Designing a nanobody against a protein adenylyltransferase from Methanomicrobiales

A protein surface that mixes charged and greasy side chains poses an awkward problem: a binder must cover the hydrophobic groups without stripping water from charges it cannot pair. The site on this protein adenylyltransferase from Methanomicrobiales was such a surface, mostly helical, with acidic and basic residues set among aromatic and aliphatic ones. All structures and binding effects described here are model predictions, not experimental findings.

Target sequence: MVSIAVTTIIRKGRGGEDLRRLEEHLTILRESFGVRRIGIFGSVARGEETPASDIDILVEFARGRATFQNFMSLIAYLEDLFGRKVDVVTTGGIDPYLRPYTLREVIWCEA

Starting nanobody (VHH): QVQLVESGGGLVQAGGSLRLSCAASGSSPRLNIMGWYRQAPGKQREVVATSIRSGGTNYADSVKGRFTISRDNDKNTVDLQMNNLKPEDTADYYCRAISVSRDSPPLIYWGQGTQVTVSS

Folding the sequences together gives this model.
Amino acid sequence: MVSIAVTTIIRKGRGGEDLRRLEEHLTILRESFGVRRIGIFGSVARGEETPASDIDILVEFARGRATFQNFMSLIAYLEDLFGRKVDVVTTGGIDPYLRPYTLREVIWCEA
Amino acid sequence: QVQLVESGGGLVQAGGSLRLSCAASGSSPRLNIMGWYRQAPGKQREVVATSIRSGGTNYADSVKGRFTISRDNDKNTVDLQMNNLKPEDTADYYCRAISVSRDSPPLIYWGQGTQVTVSS
Repeated sequence: MVSIAVTTIIRKGRGGEDLRRLEEHLTILRESFGVRRIGIFGSVARGEETPASDIDILVEFARGRATFQNFMSLIAYLEDLFGRKVDVVTTGGIDPYLRPYTLREVIWCEA
Repeated sequence: QVQLVESGGGLVQAGGSLRLSCAASGSSPRLNIMGWYRQAPGKQREVVATSIRSGGTNYADSVKGRFTISRDNDKNTVDLQMNNLKPEDTADYYCRAISVSRDSPPLIYWGQGTQVTVSS
């Protein structure tokens, strides 16, 4: 598990700006896209992002909302929000071999 | 400022149809989400239908199969076709639009509302 101290540091650093931006939209994501939980992993979560980096997003949808149409609509919305490419993975769609590593590093948005 | 103007509300008999329209007036930004909400007396405002610019739609369970949302991204309009209306559909109907901004919270716009009354 990522320690509370490491998570706090990431939230306050440069990678935290992407997370804060995502958090500002959380009510809309829940209401319009049926998002239960959403978080950032990968280079942004590790504080290693560059201007060219994709933003890796982990999402958990409410029951009945994990549809292809909803998934593609969420990607389009987030790409408008960030102005750059976003890679979205559902909690059920994580590569099994990467799952423990992805879940260990993900930083979930707080309500 | 974007102003959302609703039209099409009124009185209709149960089983009838109405079409609501909402247009963004003035110079409007890209509207990422447009949708319809309603509020019956004594109840909380609830989502009826949403339309995402990229094509996604969603409906409240109570209106699925009866209501159809459509939008025109060029005109920044969103319509709600309401068929097989029931007395429980009686409410004030509100248009909402959301524009994302990269450097600020989302911009949220509400219309003034249009009344729909469905008589038995």

Residues are numbered sequentially along each chain, not by an antibody scheme. Each variant was made from, and compared with, the best design up to that point, called the parent sequence.

The first variant carried Gly56Phe, in CDR2, and was predicted to underperform the parent sequence in binding. The glycine backbone had hydrogen-bonded to target Ser73. Phenylalanine instead packed against target Gln69, Asn70 and Ser73, and binder Asn58 gained a hydrogen bond to target Arg65. A ring on this polar patch was apparently poor compensation for the backbone bond.

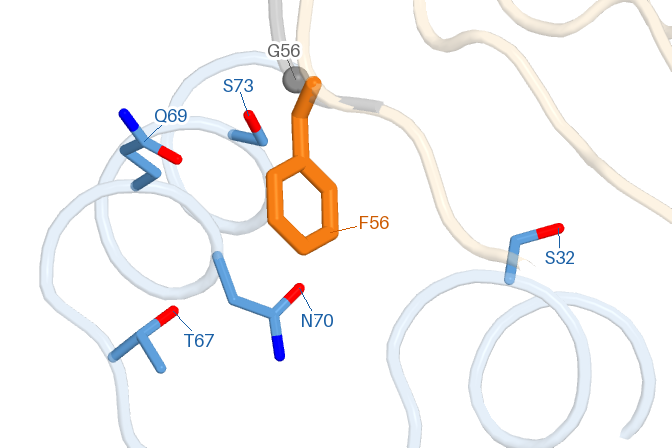
Gly56Phe near target Gln69, Asn70 and Ser73, with the old side chain gray, the new one orange and target residues blue. These views use one predicted model apiece and draw its polar contacts as dashes; the text counts only contacts that most of the models share.

Relative to the parent sequence, Gly56Ser + Pro105Arg did not appreciably alter the predicted association. Serine lost the bond to target Ser73 and only grazed the surface, while the CDR3 arginine formed a salt bridge with target Glu24, which proline had merely brushed. Gain and loss may have cancelled, though neither mutation was tested alone.

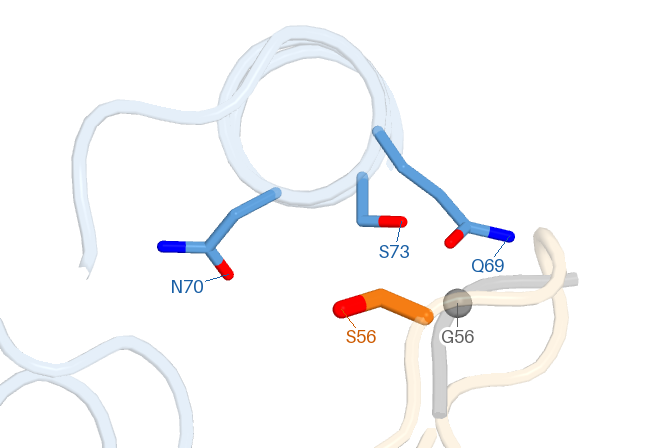
Gly56Ser beside target Gln69, Asn70 and Ser73.

Asn58Tyr, in CDR2, left the nanobody an equally good binder in the model. Tyrosine rested against target Arg65, as asparagine had, so the larger side chain found no new partner.

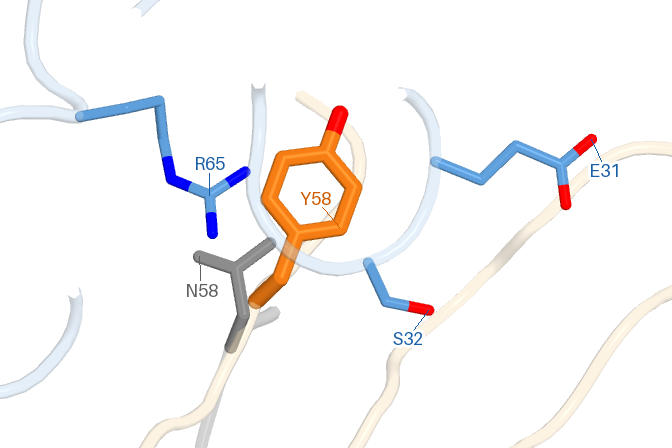
Asn58Tyr with target Glu31, Ser32 and Arg65.

With Thr57Ser next door, computed binding ended up about as good as before. Threonine had only skimmed target Gln69, and serine made no lasting contact. The backbone bond to target Ser73 passed from binder Gly56 to Gly55, suggesting some play in this loop.

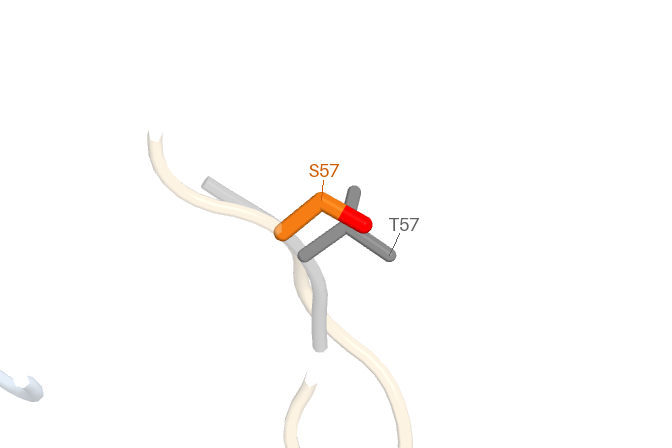
Thr57Ser, with no target residue close enough to draw.

The Ile98Trp variant, set against the parent sequence, was predicted to be a far weaker binder. This CDR3 isoleucine had packed against target Ile28, a natural pairing of aliphatic side chains. With tryptophan, the nanobody could not be placed reliably on the target, probably because the indole was too large for the space.

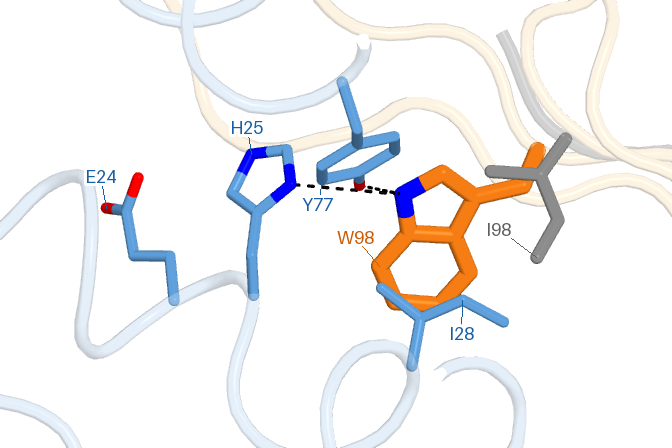
Ile98Trp among target Glu24, His25, Ile28 and Tyr77.

Carrying Arg30Gln + Ile98Leu, the nanobody fell far short of the parent sequence in predicted binding. Glutamine removed the charge behind a CDR1 salt bridge to target Asp80, and leucine reshaped the side chain facing target Ile28. No dependable binding geometry emerged, and either mutation could have been responsible.

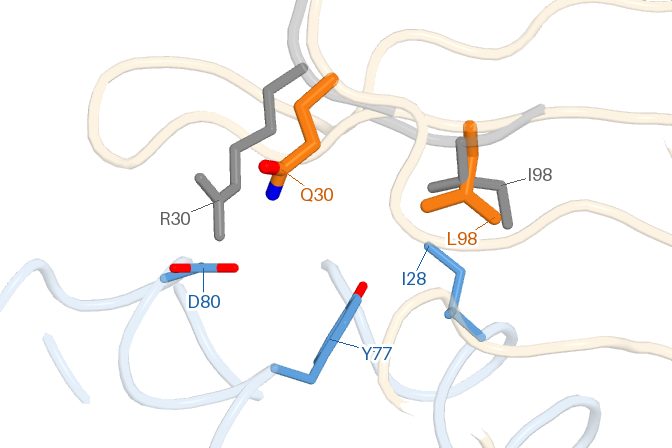
Arg30Gln + Ile98Leu with target Ile28, Tyr77 and Asp80.

Thr57Tyr made no real difference to the modelled association. A glancing contact with target Gln69 became an equally faint one with target Arg65. Having accepted both a smaller and a larger residue, this position seemed to lie outside the working interface.

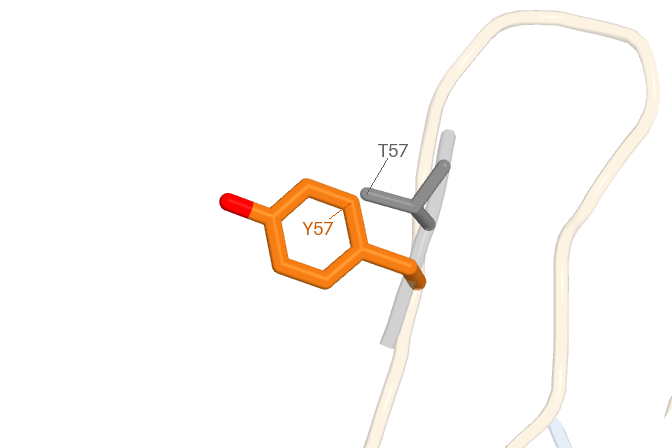
Thr57Tyr, with no target residue within drawing range.

Asn32Arg, in CDR1, left the nanobody a much weaker binder by prediction. Asparagine had packed on target Tyr77 and hydrogen-bonded to target Asp80. Arginine might seem a good partner for that acid, but the complex was left uncertain, suggesting that a long, charged side chain could not replace the compact amide.

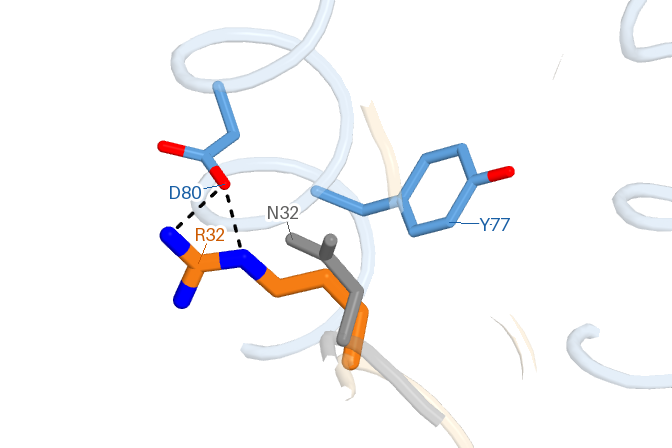
Asn32Arg facing target Tyr77 and Asp80.

As for Gly56Pro + Pro106Arg, the nanobody was expected to bind far worse. Proline restricts the backbone and lacks its NH, a drastic change where glycine had bonded to target Ser73. Arginine put a charge where the CDR3 proline had lain against target His25 and Ile28. Without a trustworthy arrangement of the complex, the effects could not be separated.

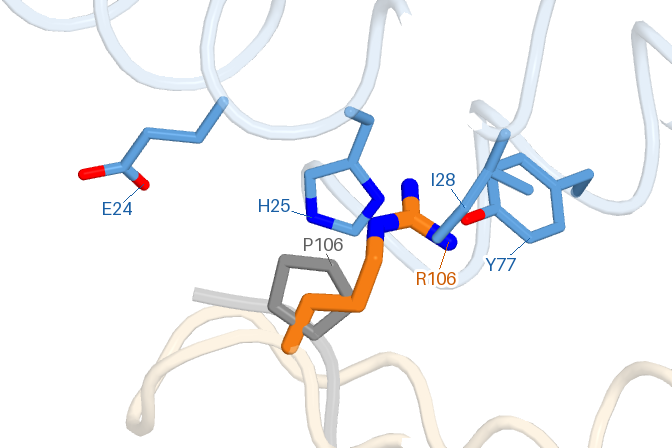
Pro106Arg, overlaid on the earlier design's pose, with target Glu24, His25, Ile28 and Tyr77.

The Asn32Phe + Gly56Asn variant was computed to be a far weaker binder than the parent sequence, with no convincing placement on the target. Phenylalanine could not supply the side-chain hydrogen bond to target Asp80, and asparagine added bulk near target Ser73. Both were plausible causes.

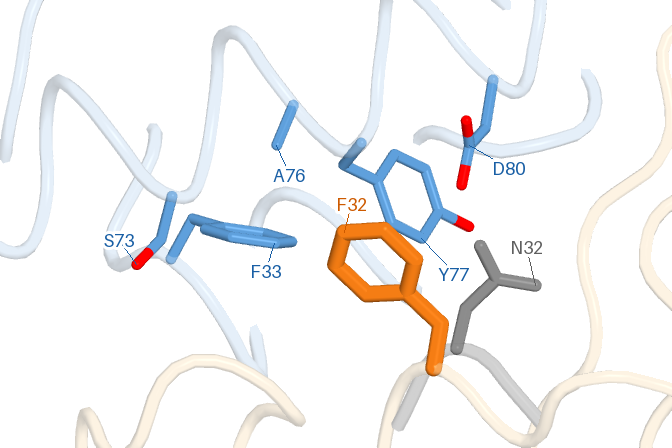
Asn32Phe among target Phe33, Ser73, Ala76, Tyr77 and Asp80.

With Gly56Ile + Ser104Ala, the nanobody underperformed the parent sequence in predicted binding. Isoleucine packed on target Gln69 and Asn70 but gave up the bond to Ser73, and the CDR3 alanine lost serine's faint contact with target Glu24. The resemblance to Gly56Phe pointed toward bulk at position 56, without proving it.

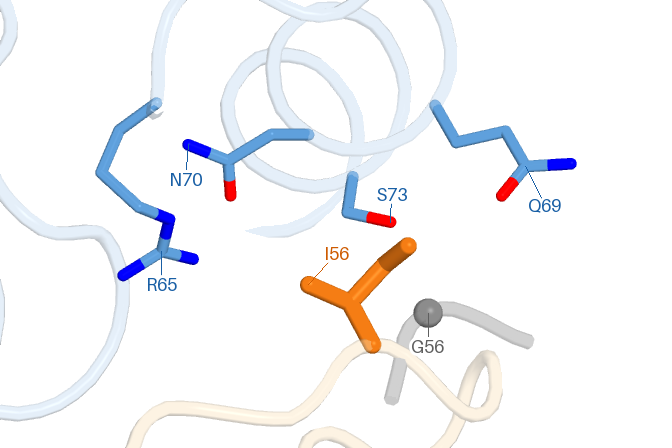
Gly56Ile with target Arg65, Gln69, Asn70 and Ser73.

Asn32Asp greatly weakened the predicted association, leaving no credible docked structure. Aspartate has nearly the shape of asparagine, but it replaced a hydrogen-bond donor with a negative charge beside target Asp80. Together with the arginine result, this suggested a need for both small size and a neutral donor.

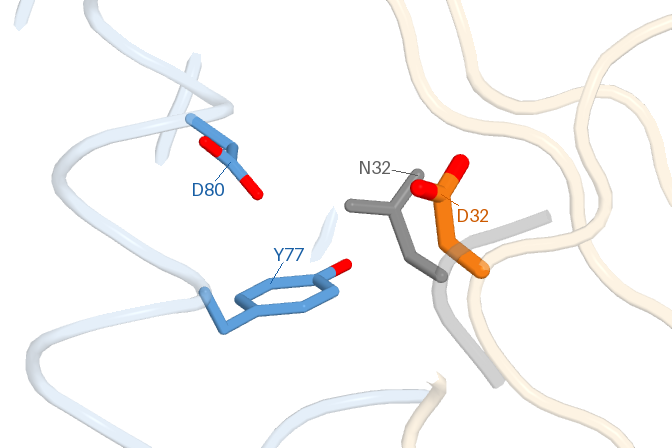
Asn32Asp next to target Tyr77 and Asp80.

Val100Phe, in CDR3, left the nanobody a far weaker binder in the model. Valine had nestled among target His25, Tyr77 and Asp80, whereas the phenylalanine variant found no well-defined position. As at position 98, an aromatic ring probably overfilled the space.

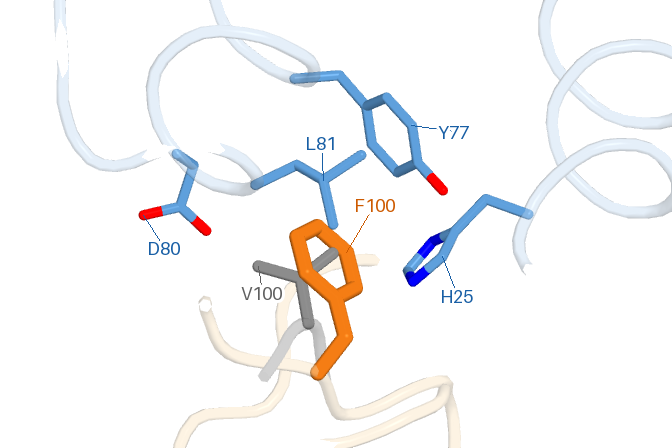
Val100Phe among target His25, Tyr77, Asp80 and Leu81.

With Ser104Tyr, the nanobody ended up binding better by prediction, and this variant became the parent sequence. Serine had grazed target Glu24, and tyrosine made no persistent contact, so its own interactions did not explain the gain. Nearby, binder Arg102 acquired a backbone-to-backbone hydrogen bond with target Leu81 and packed on target Phe82, perhaps because CDR3 settled differently.

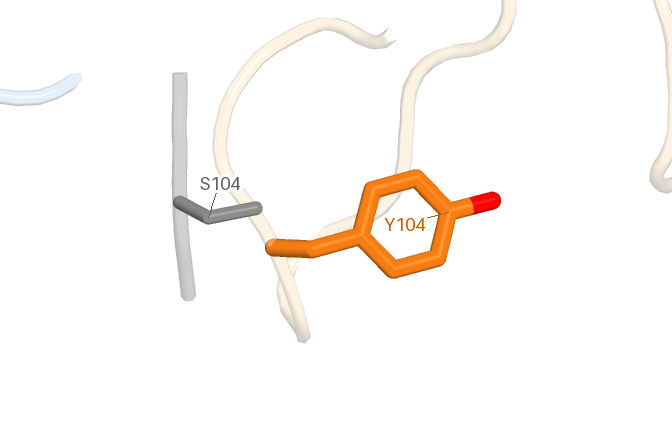
Ser104Tyr, with no target residue near enough to show.

The Ile52Ser variant, altered in CDR2, was a stronger predicted binder than the parent sequence and replaced it. Isoleucine had packed against target Phe33 and Ser73. Serine kept the former contact and hydrogen-bonded to the latter. Binder Ile33 and Thr50 also came to rest on target Ser32, and binder Asn58 bonded to the backbone of target Glu31. A polar group seemed to suit this partly polar spot better than pure hydrocarbon.

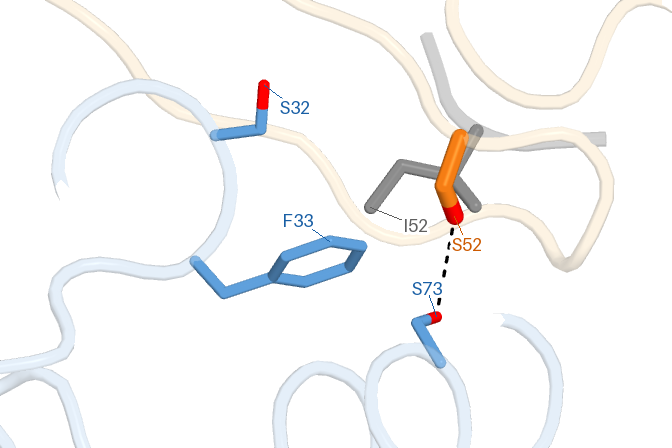
Ile52Ser with target Ser32, Phe33 and Ser73.

Carrying Ser52His + Ser54Thr, the nanobody outperformed the parent sequence in computed binding, and both mutations were kept. Histidine, polar but also aromatic, packed against target Phe33, Ser73 and Tyr77. Threonine took over hydrogen bonding to Ser73, against which Ser54 had only packed. Binder Tyr59 gained a backbone hydrogen bond, and binder Asp61 a salt bridge, to target Arg65, although binder Arg102 left target Phe82. The mutations may have divided the work, so the credit belonged to the pair.

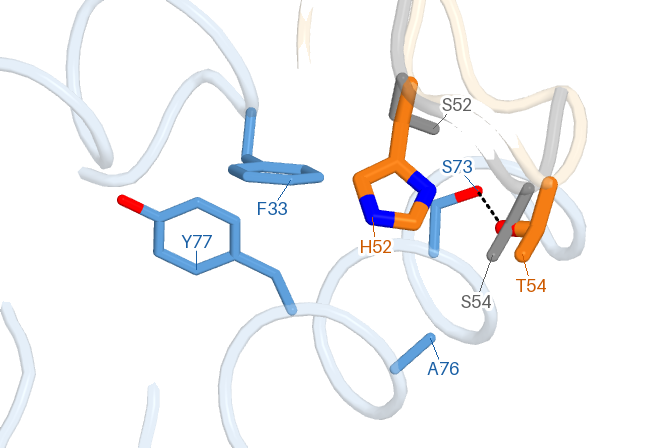
Ser52His + Ser54Thr with target Phe33, Ser73, Ala76 and Tyr77.

Applied to this parent sequence, Arg30Gln + Ile98Leu sharply weakened the predicted association. Glutamine scarcely reached target Asp80, and binder Arg53 formed a salt bridge there instead. Leucine packed on target Ile28 and Tyr77, while binder Asn32 lost its packing on Tyr77. The substitute bridge evidently did not restore the fit, but the individual costs remained unknown.

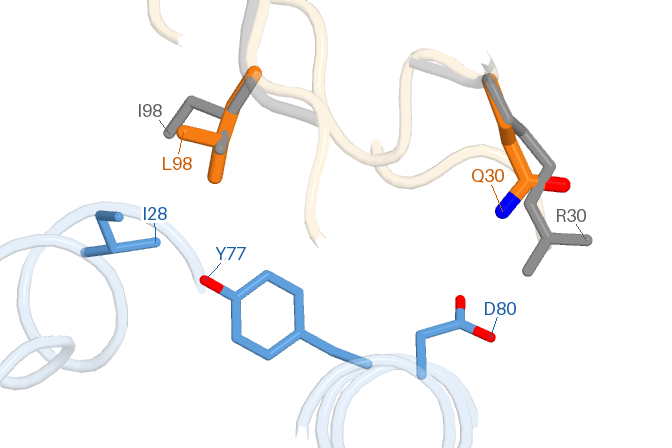
Arg30Gln + Ile98Leu near target Ile28, Tyr77 and Asp80.

Ile33Phe + Gly55Leu left the nanobody a far weaker binder in the prediction. The CDR1 isoleucine had packed on target Ser32, Phe33 and Tyr77; the new ring lost Ser32 and reached Ser73 and Ala76. Leucine also met target Ala76, whereas the CDR2 glycine had brushed Gln69 and Ser73. The nanobody shifted, separating its framework Tyr37 from target Glu31 and its Asn32 from target Tyr77. The added bulk seemed to have bought local contacts at the expense of established ones.

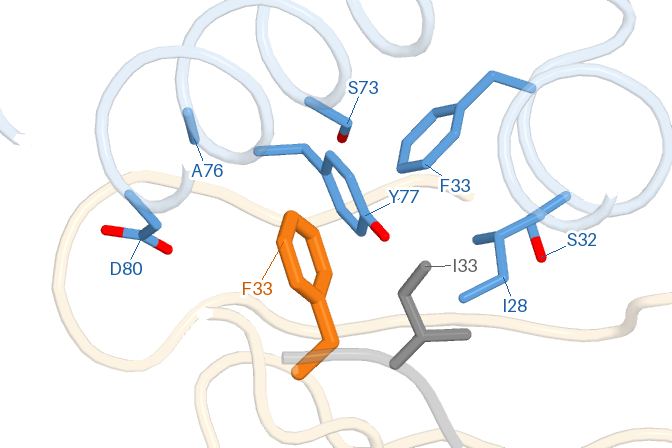
Ile33Phe with target Ser32, Phe33, Ser73, Ala76 and Tyr77.

The best design overall therefore carried Ile52His + Ser54Thr + Ser104Tyr. It was predicted to bind far better than the starting nanobody, through a confidently modelled interface.

Final sequence: QVQLVESGGGLVQAGGSLRLSCAASGSSPRLNIMGWYRQAPGKQREVVATSHRTGGTNYADSVKGRFTISRDNDKNTVDLQMNNLKPEDTADYYCRAISVSRDYPPLIYWGQGTQVTVSS

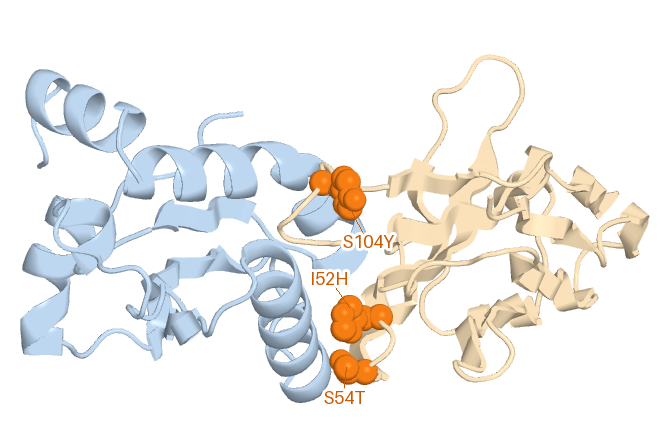
The final complex, with the target pale blue, the binder pale orange and side chains that differ from the start as orange spheres.

Against this target, the predictions favored modest aliphatic side chains at the hydrophobic center: binder Ile33 against target Phe33 and Tyr77, Ile98 against target Ile28, and Val100 between target His25 and Tyr77. Polar partners surrounded them. Target Asp80 was met by binder Arg30 and the neutral amide of Asn32, and target Glu31 by binder Tyr37 and Arg96, although those last two were never varied.

Around target Ser73, the predictions favored a polar residue at binder position 52, best as histidine paired with Thr54, and little or no side chain at position 56. Tyrosine at position 104 helped, apparently indirectly, while the mutations at positions 57 and 58 changed little. The changes to avoid were aromatic rings at positions 98 and 100, either charge at position 32, bulk at position 56, and the pairs Arg30Gln + Ile98Leu, Gly56Pro + Pro106Arg and Ile33Phe + Gly55Leu.